Biochemist: A loop asparagine, hydrogen-bonded by both chains of an antibody Fv, marks this site on dTDP-4-dehydrorhamnose 3,5-epimerase from Pseudomonadota.

The target is: MIEGVIKTDLTIVPMNTGSILHAYLKTQNAHIDIQEIYFSTIQHESIRAWKCHTQMTINLSVVSGSIKIAMIDGRKNSTSYLSIDEIILSQSPYFRLTIPPGIWYGFLGLTSPDSIICNIADLAHDPKEIMRKDYNDFDYTF

The starting Fv is: VH: QVQLQQPGAELVKPGASVKVSCKASGYTFTDYSTYWVKQRPGQGLEWIGRINTKNGKTNYNQKFKGKATLTVDKSSSTAYMQLSSLTSEDSAVYYCAISNIYPFGTMIYWGQGTSVTVSS VL: DIVMTQSQKFMSTSVGDRVSVTCKASQNVIAFLAWYQQKPGQSPKALIYSATRRLSGVPDRFTGSGSGTDFTLTISNVQSEDLAEYFCQQFYDATSTFGAGTKLELK

Co-folded model of the target and the binder:
């Protein structure tokens, strides 16, 4: 278990014409000082890795499809330094995953059509705070 | 409201040991590590170490290995620091603190400090 | 251990001035740096985390800058209540370390 990674259960309200997927309630768990919300897509069997934020906390949920997230703890000051966690995000179960700065992460798309990922970020996009590595730079396979 | 309660003062003899308490309230004790900091009169801050209150794992400043021992009691939400083989060099104010924002490591809430005085 | 150097032990200023407190790390700490204020007889108070991010309740006149090894805390429009000692801290490494501190004094 990587230190400080949090799962927050989210609500889906079913209706006869579709569903309402709640993304954020201000009164839930820790407050997010929201600076940017965006959606991204990933294709079935596609890999997008590795990224590490030095300042941004990301808050991810999957609103359609399914993905596997791999996380590698790059924080030398963590009790879980170099630990690896994997988690599946989908509508079942539906939750938000909070990934603190200093953790390397990557995605694998598990379903077709493209999976849709929501990010609620506490920092607007800034390339200066992002570190990147090629997929094979870690000894890890999805 | 987050609070870290420490005893105000401890008077101890050279060569003895002292155990400084840090009682937490206003948050889930096992959610955040407890940090310990030393400050001698008129001097700067020295990081002693931290303890992960969930699993008991510690990180110590090498300078304090053998001097300080960090422990927790989950049932009382209390962190402890024991100082052993006390000398006048150990006379200082000792703070406990927590880091409850990401990224962890910035000490946000502090105890009021415990003044340890080592005298004959 | 990563050594944090604050080259100025004392700095004199006047109300309304701009002052910059510097901090140099002996190794790359990326942005894992914090700034603290301490007034006599009080516990330290965190001002800045992640090198540049201001904590809630900290006045806008406090600005953190830098990354890697060179860091600066800038106080614009200095107020009398800003008389204090300022410490930088790296929390990049397993052993965290502080700078020796910079005391801000009014002329």
């Amino acid at each position: 278990m990587i230190e400080g990674v949090i799962k927050t259960d989210l609500t889906i309200v079913p209706m006869n014409t579709g569903s309402i997927l709640h993304a954020y309630l201000k009164t839930q768990n820790a407050h997010i000082d929201i600076q940017e919300i965006y959606f991204s897509t990933i294709q079935h069997e596609s890999i997008r890795a590795w990224k590490c934020h030095t300042q941004m906390t990301i808050n991810l949920s999957v609103v359609s499809g399914s993905i596997k997230i791999a996380m590698i703890d790059g924080r030398k000051n963590s009790t879980s330094y170099l630990s690896i966690d994997e988690i599946i995000l989908s509508q079942s179960p539906y939750f938000r995953l909070t990934i603190p700065p200093g953790i390397w992460y990557g995605f694998l798309g598990l379903t077709s059509p493209d999976s849709i990922i929501c990010n609620i970020a506490d920092l607007a996009h800034d390339p200066k705070e992002i570190m990147r590595k090629d997929y094979n730079d870690f000894d890890y396979t999805f | 409201q987050v609070q870290l309660q420490q005893p105000g003062a401890e008077l101890v003899k050279p060569g003895a040991s002292v155990k400084v308490s840090c009682k937490a309230s206003g948050y889930t004790f096992t959610d955040y590590s407890t940090y310990w900091v030393k400050q001698r009169p008129g001097q700067g801050l020295e990081w002693i170490g931290r303890i992960n209150t969930k699993n008991g794992k510690t990180n110590y400043n090498q300078k304090f290995k053998g001097k300080a021992t960090l422990t927790v009691d989950k049932s009382s939400s209390t962190a402890y620091m024991q100082l052993s083989s006390l000398t006048s060099e150990d006379s200082a104010v000792y703070y406990c603190a927590i880091s409850n924002i990401y990224p962890f490591g910035t000490m946000i809430y502090w105890g009021q400090g415990t003044s340890v005085t080592v005298s004959s | 251990d990563i050594v944090m150097t604050q080259s100025q032990k004392f700095m004199s200023t006047s109300v309304g001035d701009r002052v910059s407190v510097t901090c140099k790390a002996s190794q790359n700490v990326i942005a894992f740096l914090a700034w603290y204020q301490q007034k006599p007889g009080q516990s330290p108070k965190a001002l800045i985390y992640s090198a540049t991010r201001r904590l809630s309740g900290v006045p806008d006149r406090f600005t953190g800058s830098g990354s890697g090894t060179d860091f600066t805390l800038t106080i614009s429009n200095v107020q009398s209540e800003d008389l204090a000692e300022y410490f930088c801290q790296q929390f990049y490494d397993a052993t965290s370390t502080f700078g020796a501190g910079t005391k801000l004094e009014l002329k």

Structural biologist: That is Asn77. Residues are numbered sequentially along each chain, with H: for heavy, L: for light and no prefix for the target. All structures and binding effects here are model predictions, and experiments might disagree.

Biochemist: What about tryptophan in place of H:Tyr102, with serine in place of L:Ala94?

Structural biologist: That candidate is predicted to bind far worse, with no reliable pose. The CDR-H3 tyrosine rests against Gly4, Thr57 and Pro100 and hydrogen-bonds to the Gly4 backbone; the alanine only grazes Lys76 and Asn77. A larger ring may not fit, but either mutation could be responsible.

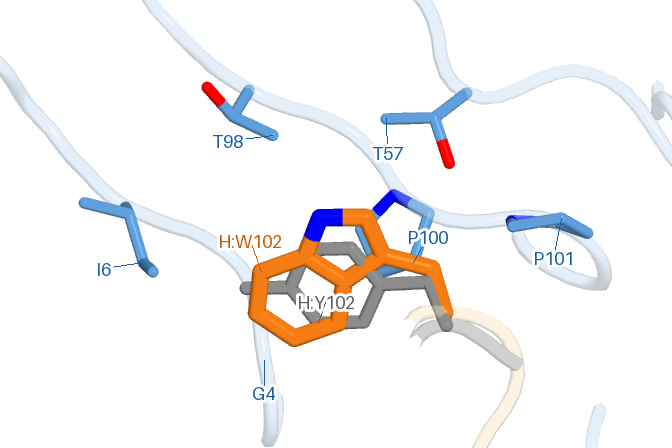
Tryptophan in place of H:Tyr102 near Gly4, Thr57 and Pro100, with the old side chain gray, the new orange and target residues blue. Here and below, any dashes link polar atoms that lie close in one sampled model; a bond that most other predictions lack is treated as absent in the text.

Biochemist: And leucine in place of H:Asn59, in CDR-H2?

Structural biologist: It is predicted to bind far better and becomes the template for further mutations. The asparagine hardly reaches Asn77 and Thr79, whereas leucine packs against Asn77. H:Phe104 also gains contact with Glu3, and L:Arg53 with Leu123. Even a polar loop can apparently reward nonpolar packing.

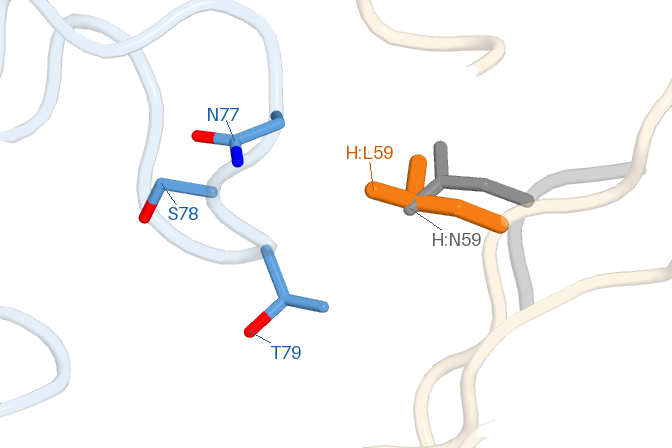
Leucine in place of H:Asn59, beside Asn77, Ser78 and Thr79.

Biochemist: Isoleucine in place of H:Leu59, with alanine in place of H:Tyr102?

Structural biologist: This pair is predicted to bind worse. Isoleucine keeps the Asn77 contact and adds Thr79, but alanine gives up the ring's packing on Gly4 and Pro100. That loss is the likelier cause, though it is not isolated.

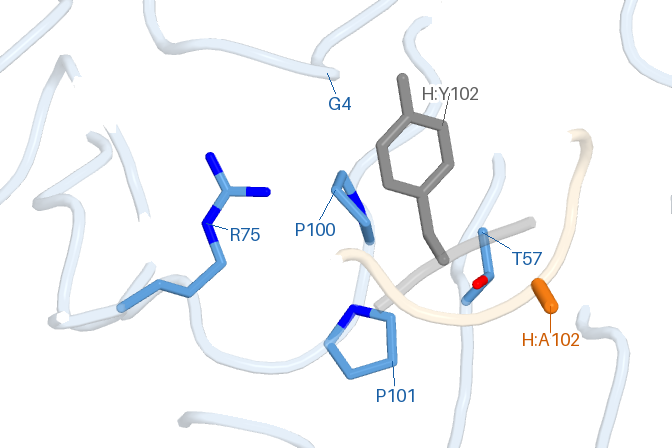
Alanine in place of H:Tyr102, near Gly4, Thr57 and Pro100.

Biochemist: Tyrosine in place of L:Phe91, in CDR-L3?

Structural biologist: The added hydroxyl gives a candidate predicted to bind worse. Its backbone still bonds to Asn77, but hydrogen bonds from H:Asn52 to Glu3 and H:Phe104 to Asn77 disappear, perhaps because the heavy-chain loops shift.

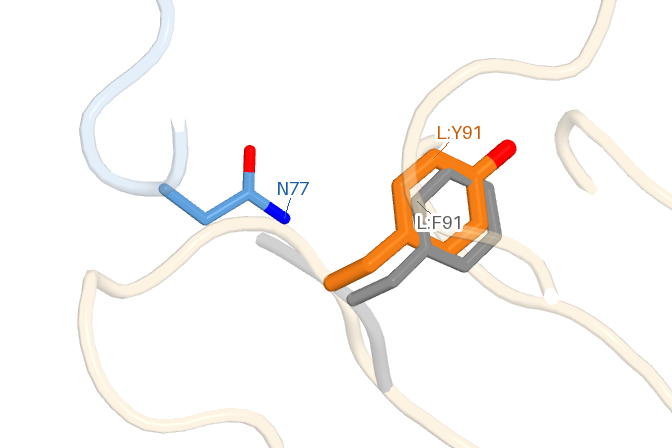
Tyrosine in place of L:Phe91, beside Asn77.

Biochemist: Asparagine in place of H:Asp31, plus valine in place of H:Ile108?

Structural biologist: Together they are predicted to bind worse. Neither position holds the target before or after, so the effect seems indirect: L:Thr52 loses its bond to Gln55, and L:Arg53 its packing on Leu123.

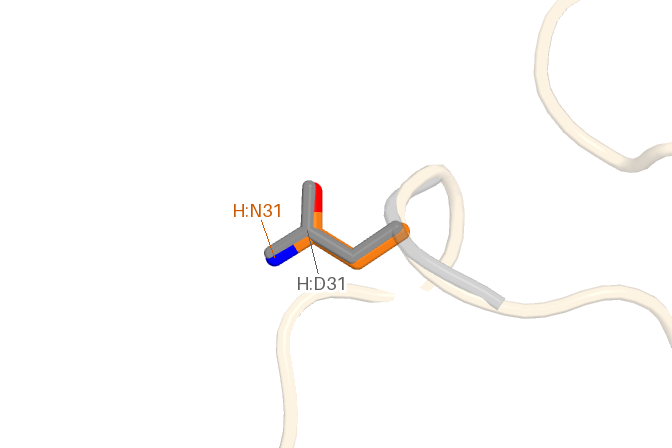
Asparagine in place of H:Asp31, with no target residue near enough to draw.

Biochemist: Asparagine in place of H:Leu59, and leucine in place of L:Ile30?

Structural biologist: Here the Fv is predicted to bind worse. In CDR-L1, leucine covers Thr54 and Met131 as isoleucine does. Restoring asparagine, however, undoes the packing on Asn77 and the accompanying Glu3 and Leu123 contacts, which probably explains the decline.

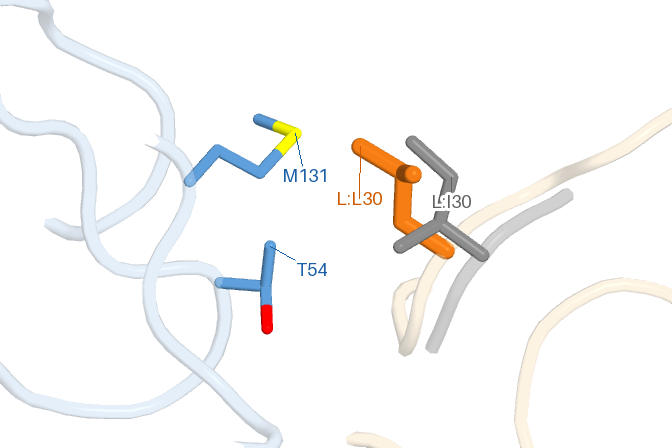
Leucine in place of L:Ile30, beside Thr54 and Met131.

Biochemist: What does tyrosine in place of H:Phe104 do?

Structural biologist: It is predicted to bind about equally well. Phenylalanine lies against Glu3, Arg75, Asn77 and Ser78; tyrosine keeps only Arg75. New packing by H:Leu59 on Ser78, and L:Phe32 on Pro101 and Gly102, may compensate. The template stays.

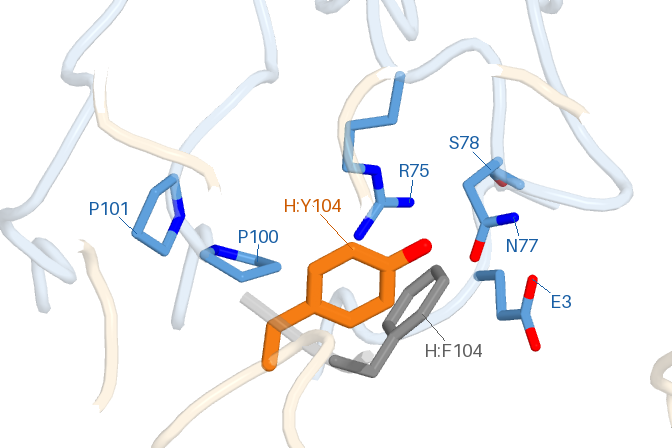
Tyrosine in place of H:Phe104, near Glu3, Arg75, Asn77 and Ser78.

Biochemist: Leucine in place of H:Asn52?

Structural biologist: Predicted binding hardly moves, so asparagine remains. Its hydrogen bonds to Glu3 and Thr79 give way to packing on the same residues, seemingly an even trade.

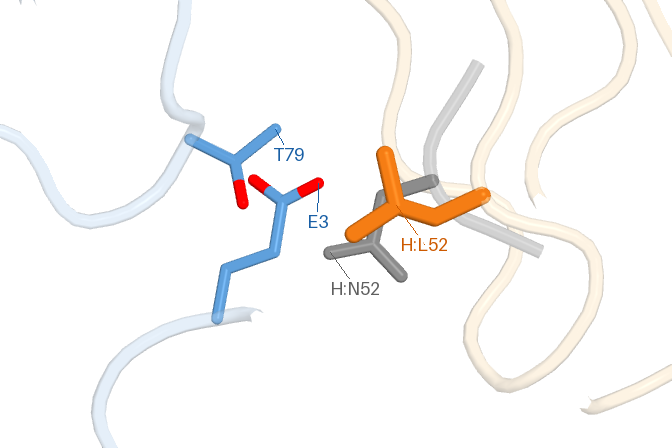
Leucine in place of H:Asn52, beside Glu3 and Thr79.

Biochemist: Aspartate in place of H:Tyr102, with leucine in place of L:Tyr92?

Structural biologist: The combination is predicted to bind worse. Aspartate bonds to Thr57, but abandons Gly4 and Pro100 and brings negative charge near Asp122. Leucine merely brushes Lys76, where tyrosine packs. Repulsion and the loss of either ring could all contribute.

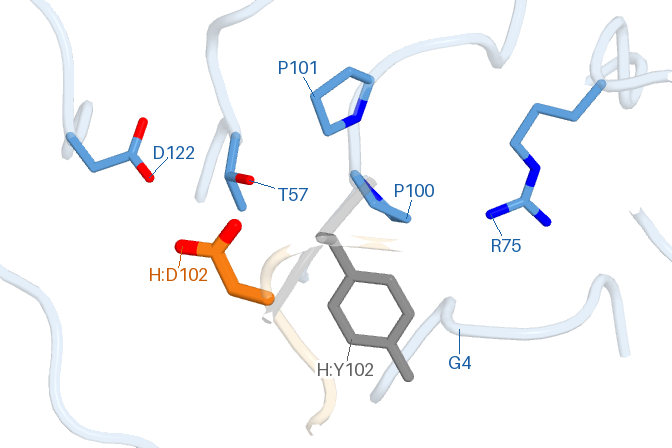
Aspartate in place of H:Tyr102, near Gly4, Thr57, Pro100 and Asp122.

Biochemist: Proline in place of H:Ile101, with phenylalanine in place of L:Leu33?

Structural biologist: This candidate is predicted to bind better, and both mutations enter the template. Proline meets Gly4 and Ile6, where isoleucine has no lasting contact, while L:Phe33 stays off the target, like the leucine. H:Leu59 also spreads onto Ser78 and Thr79. Proline may help shape CDR-H3, but the contributions cannot be separated.

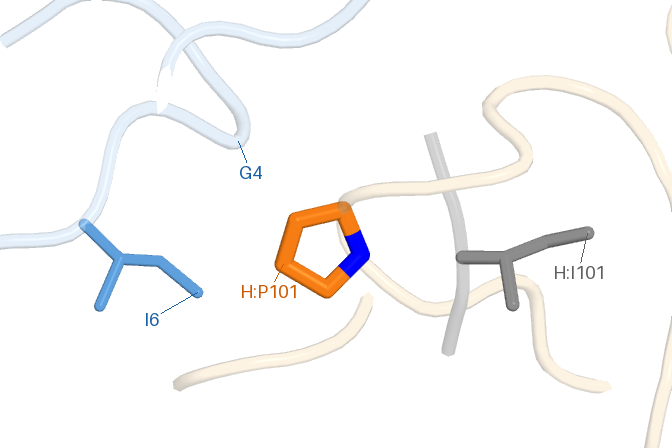
Proline in place of H:Ile101 near Gly4 and Ile6, with the old binder overlaid on the new pose.

Biochemist: On this template, tyrosine in place of H:Phe104?

Structural biologist: Again it is predicted to bind much the same, and phenylalanine stays. Tyrosine retains Arg75 and Asn77, swaps Ser78 for Pro100 and bonds to the Asn77 backbone. Either ring seems acceptable.

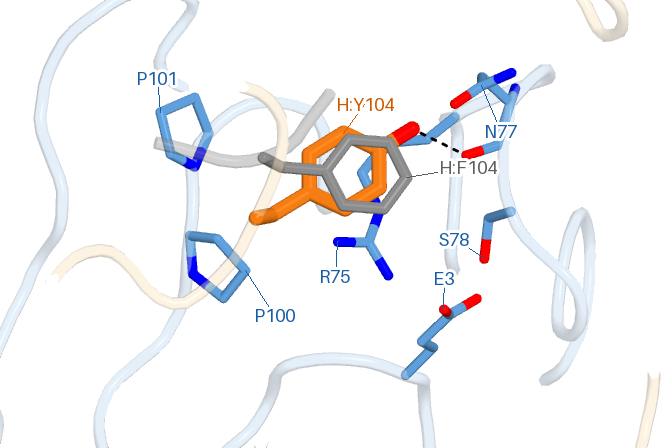
Tyrosine in place of H:Phe104, near Arg75, Asn77, Ser78 and Pro100.

Biochemist: Alanine in place of H:Ser33, in CDR-H1?

Structural biologist: Little change in binding is predicted, and serine is kept. Its hydrogen bond to Glu3 goes, while H:Asn52 gains packing there, so that bond looks dispensable.

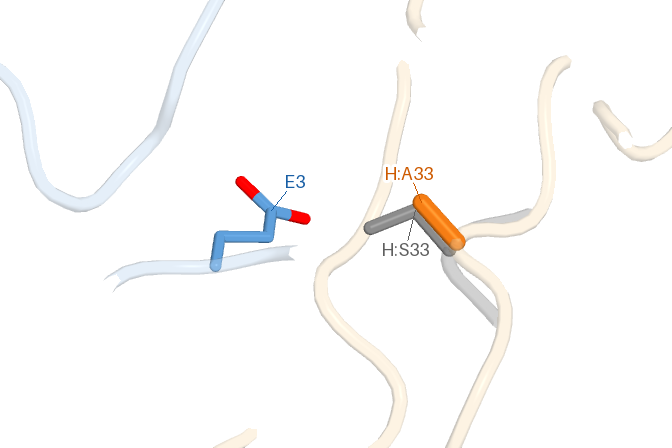
Alanine in place of H:Ser33, beside Glu3.

Biochemist: Histidine in place of L:Thr52, in CDR-L2?

Structural biologist: That is predicted to bind far worse. Histidine bonds to Gln55 just as threonine does, but the backbone of L:Ser50 loses its own bond to Gln55. The bulkier ring may disturb the loop's fit.

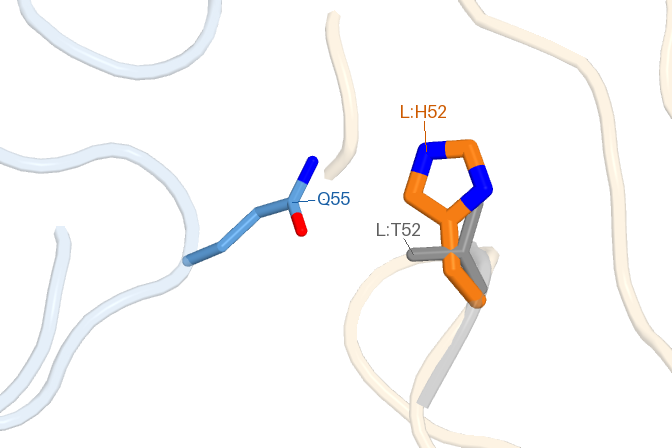
Histidine in place of L:Thr52, beside Gln55.

Biochemist: Methionine in place of H:Tyr35, with serine in place of H:Thr53?

Structural biologist: The pair is predicted to bind better and is carried forward. The tyrosine only skims Asn77, the threonine has no stable target contact, and neither replacement makes one. Some CDR-H3 packing on Ile6, His31 and Thr57 even disappears, so the contacts do not explain the gain.

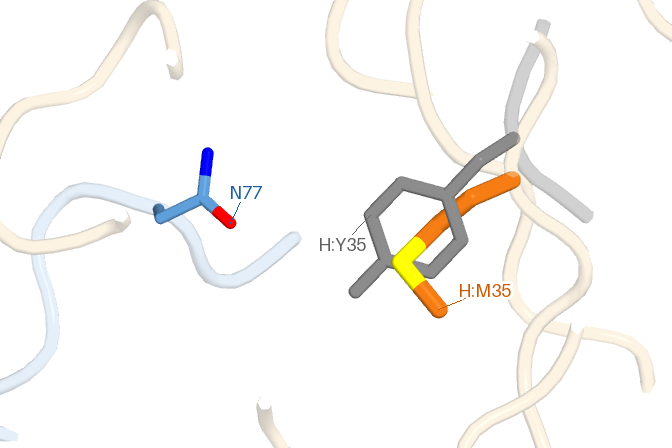
Methionine in place of H:Tyr35, near Asn77.

Biochemist: Which design is best overall?

Structural biologist: That last candidate, carrying H:Met35, H:Ser53, H:Leu59, H:Pro101 and L:Phe33. It is predicted to bind far better than the start, with a confidently modelled interface.

Its sequence is: VH: QVQLQQPGAELVKPGASVKVSCKASGYTFTDYSTMWVKQRPGQGLEWIGRINSKNGKTLYNQKFKGKATLTVDKSSSTAYMQLSSLTSEDSAVYYCAISNPYPFGTMIYWGQGTSVTVSS VL: DIVMTQSQKFMSTSVGDRVSVTCKASQNVIAFFAWYQQKPGQSPKALIYSATRRLSGVPDRFTGSGSGTDFTLTISNVQSEDLAEYFCQQFYDATSTFGAGTKLELK

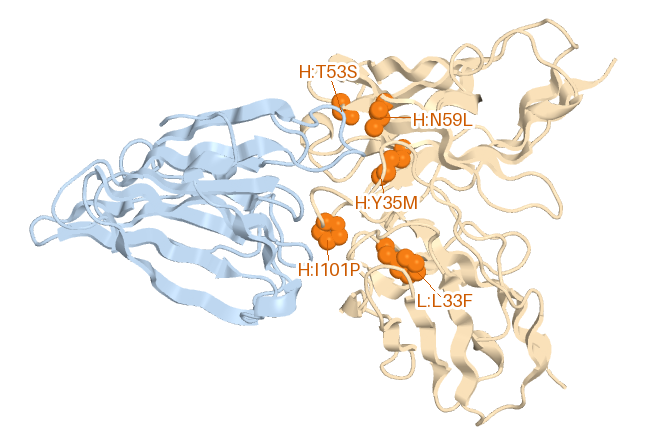
The final complex, with the target pale blue, the binder pale orange and side chains that differ from the start as orange spheres.

Biochemist: So what does this target want?

Structural biologist: The predictions favor enclosing the Asn77 loop with leucine at H:59, either aromatic ring tried at H:104, and backbone hydrogen bonds from CDR-L3. H:Pro103 covers Gly4, Ile6 and Pro100, while L:Ile30 and L:Phe32 cover Thr54. H:Arg50 and L:Arg53 form salt bridges with Glu3 and Asp122, although neither arginine is varied. Beside Gln55, the predictions favor small, polar threonine at L:52.

They disfavor histidine there, tyrosine at L:91 and asparagine at H:59. Keeping H:Tyr102 also looks prudent, although it is not among the final contacts and is only ever replaced alongside another mutation.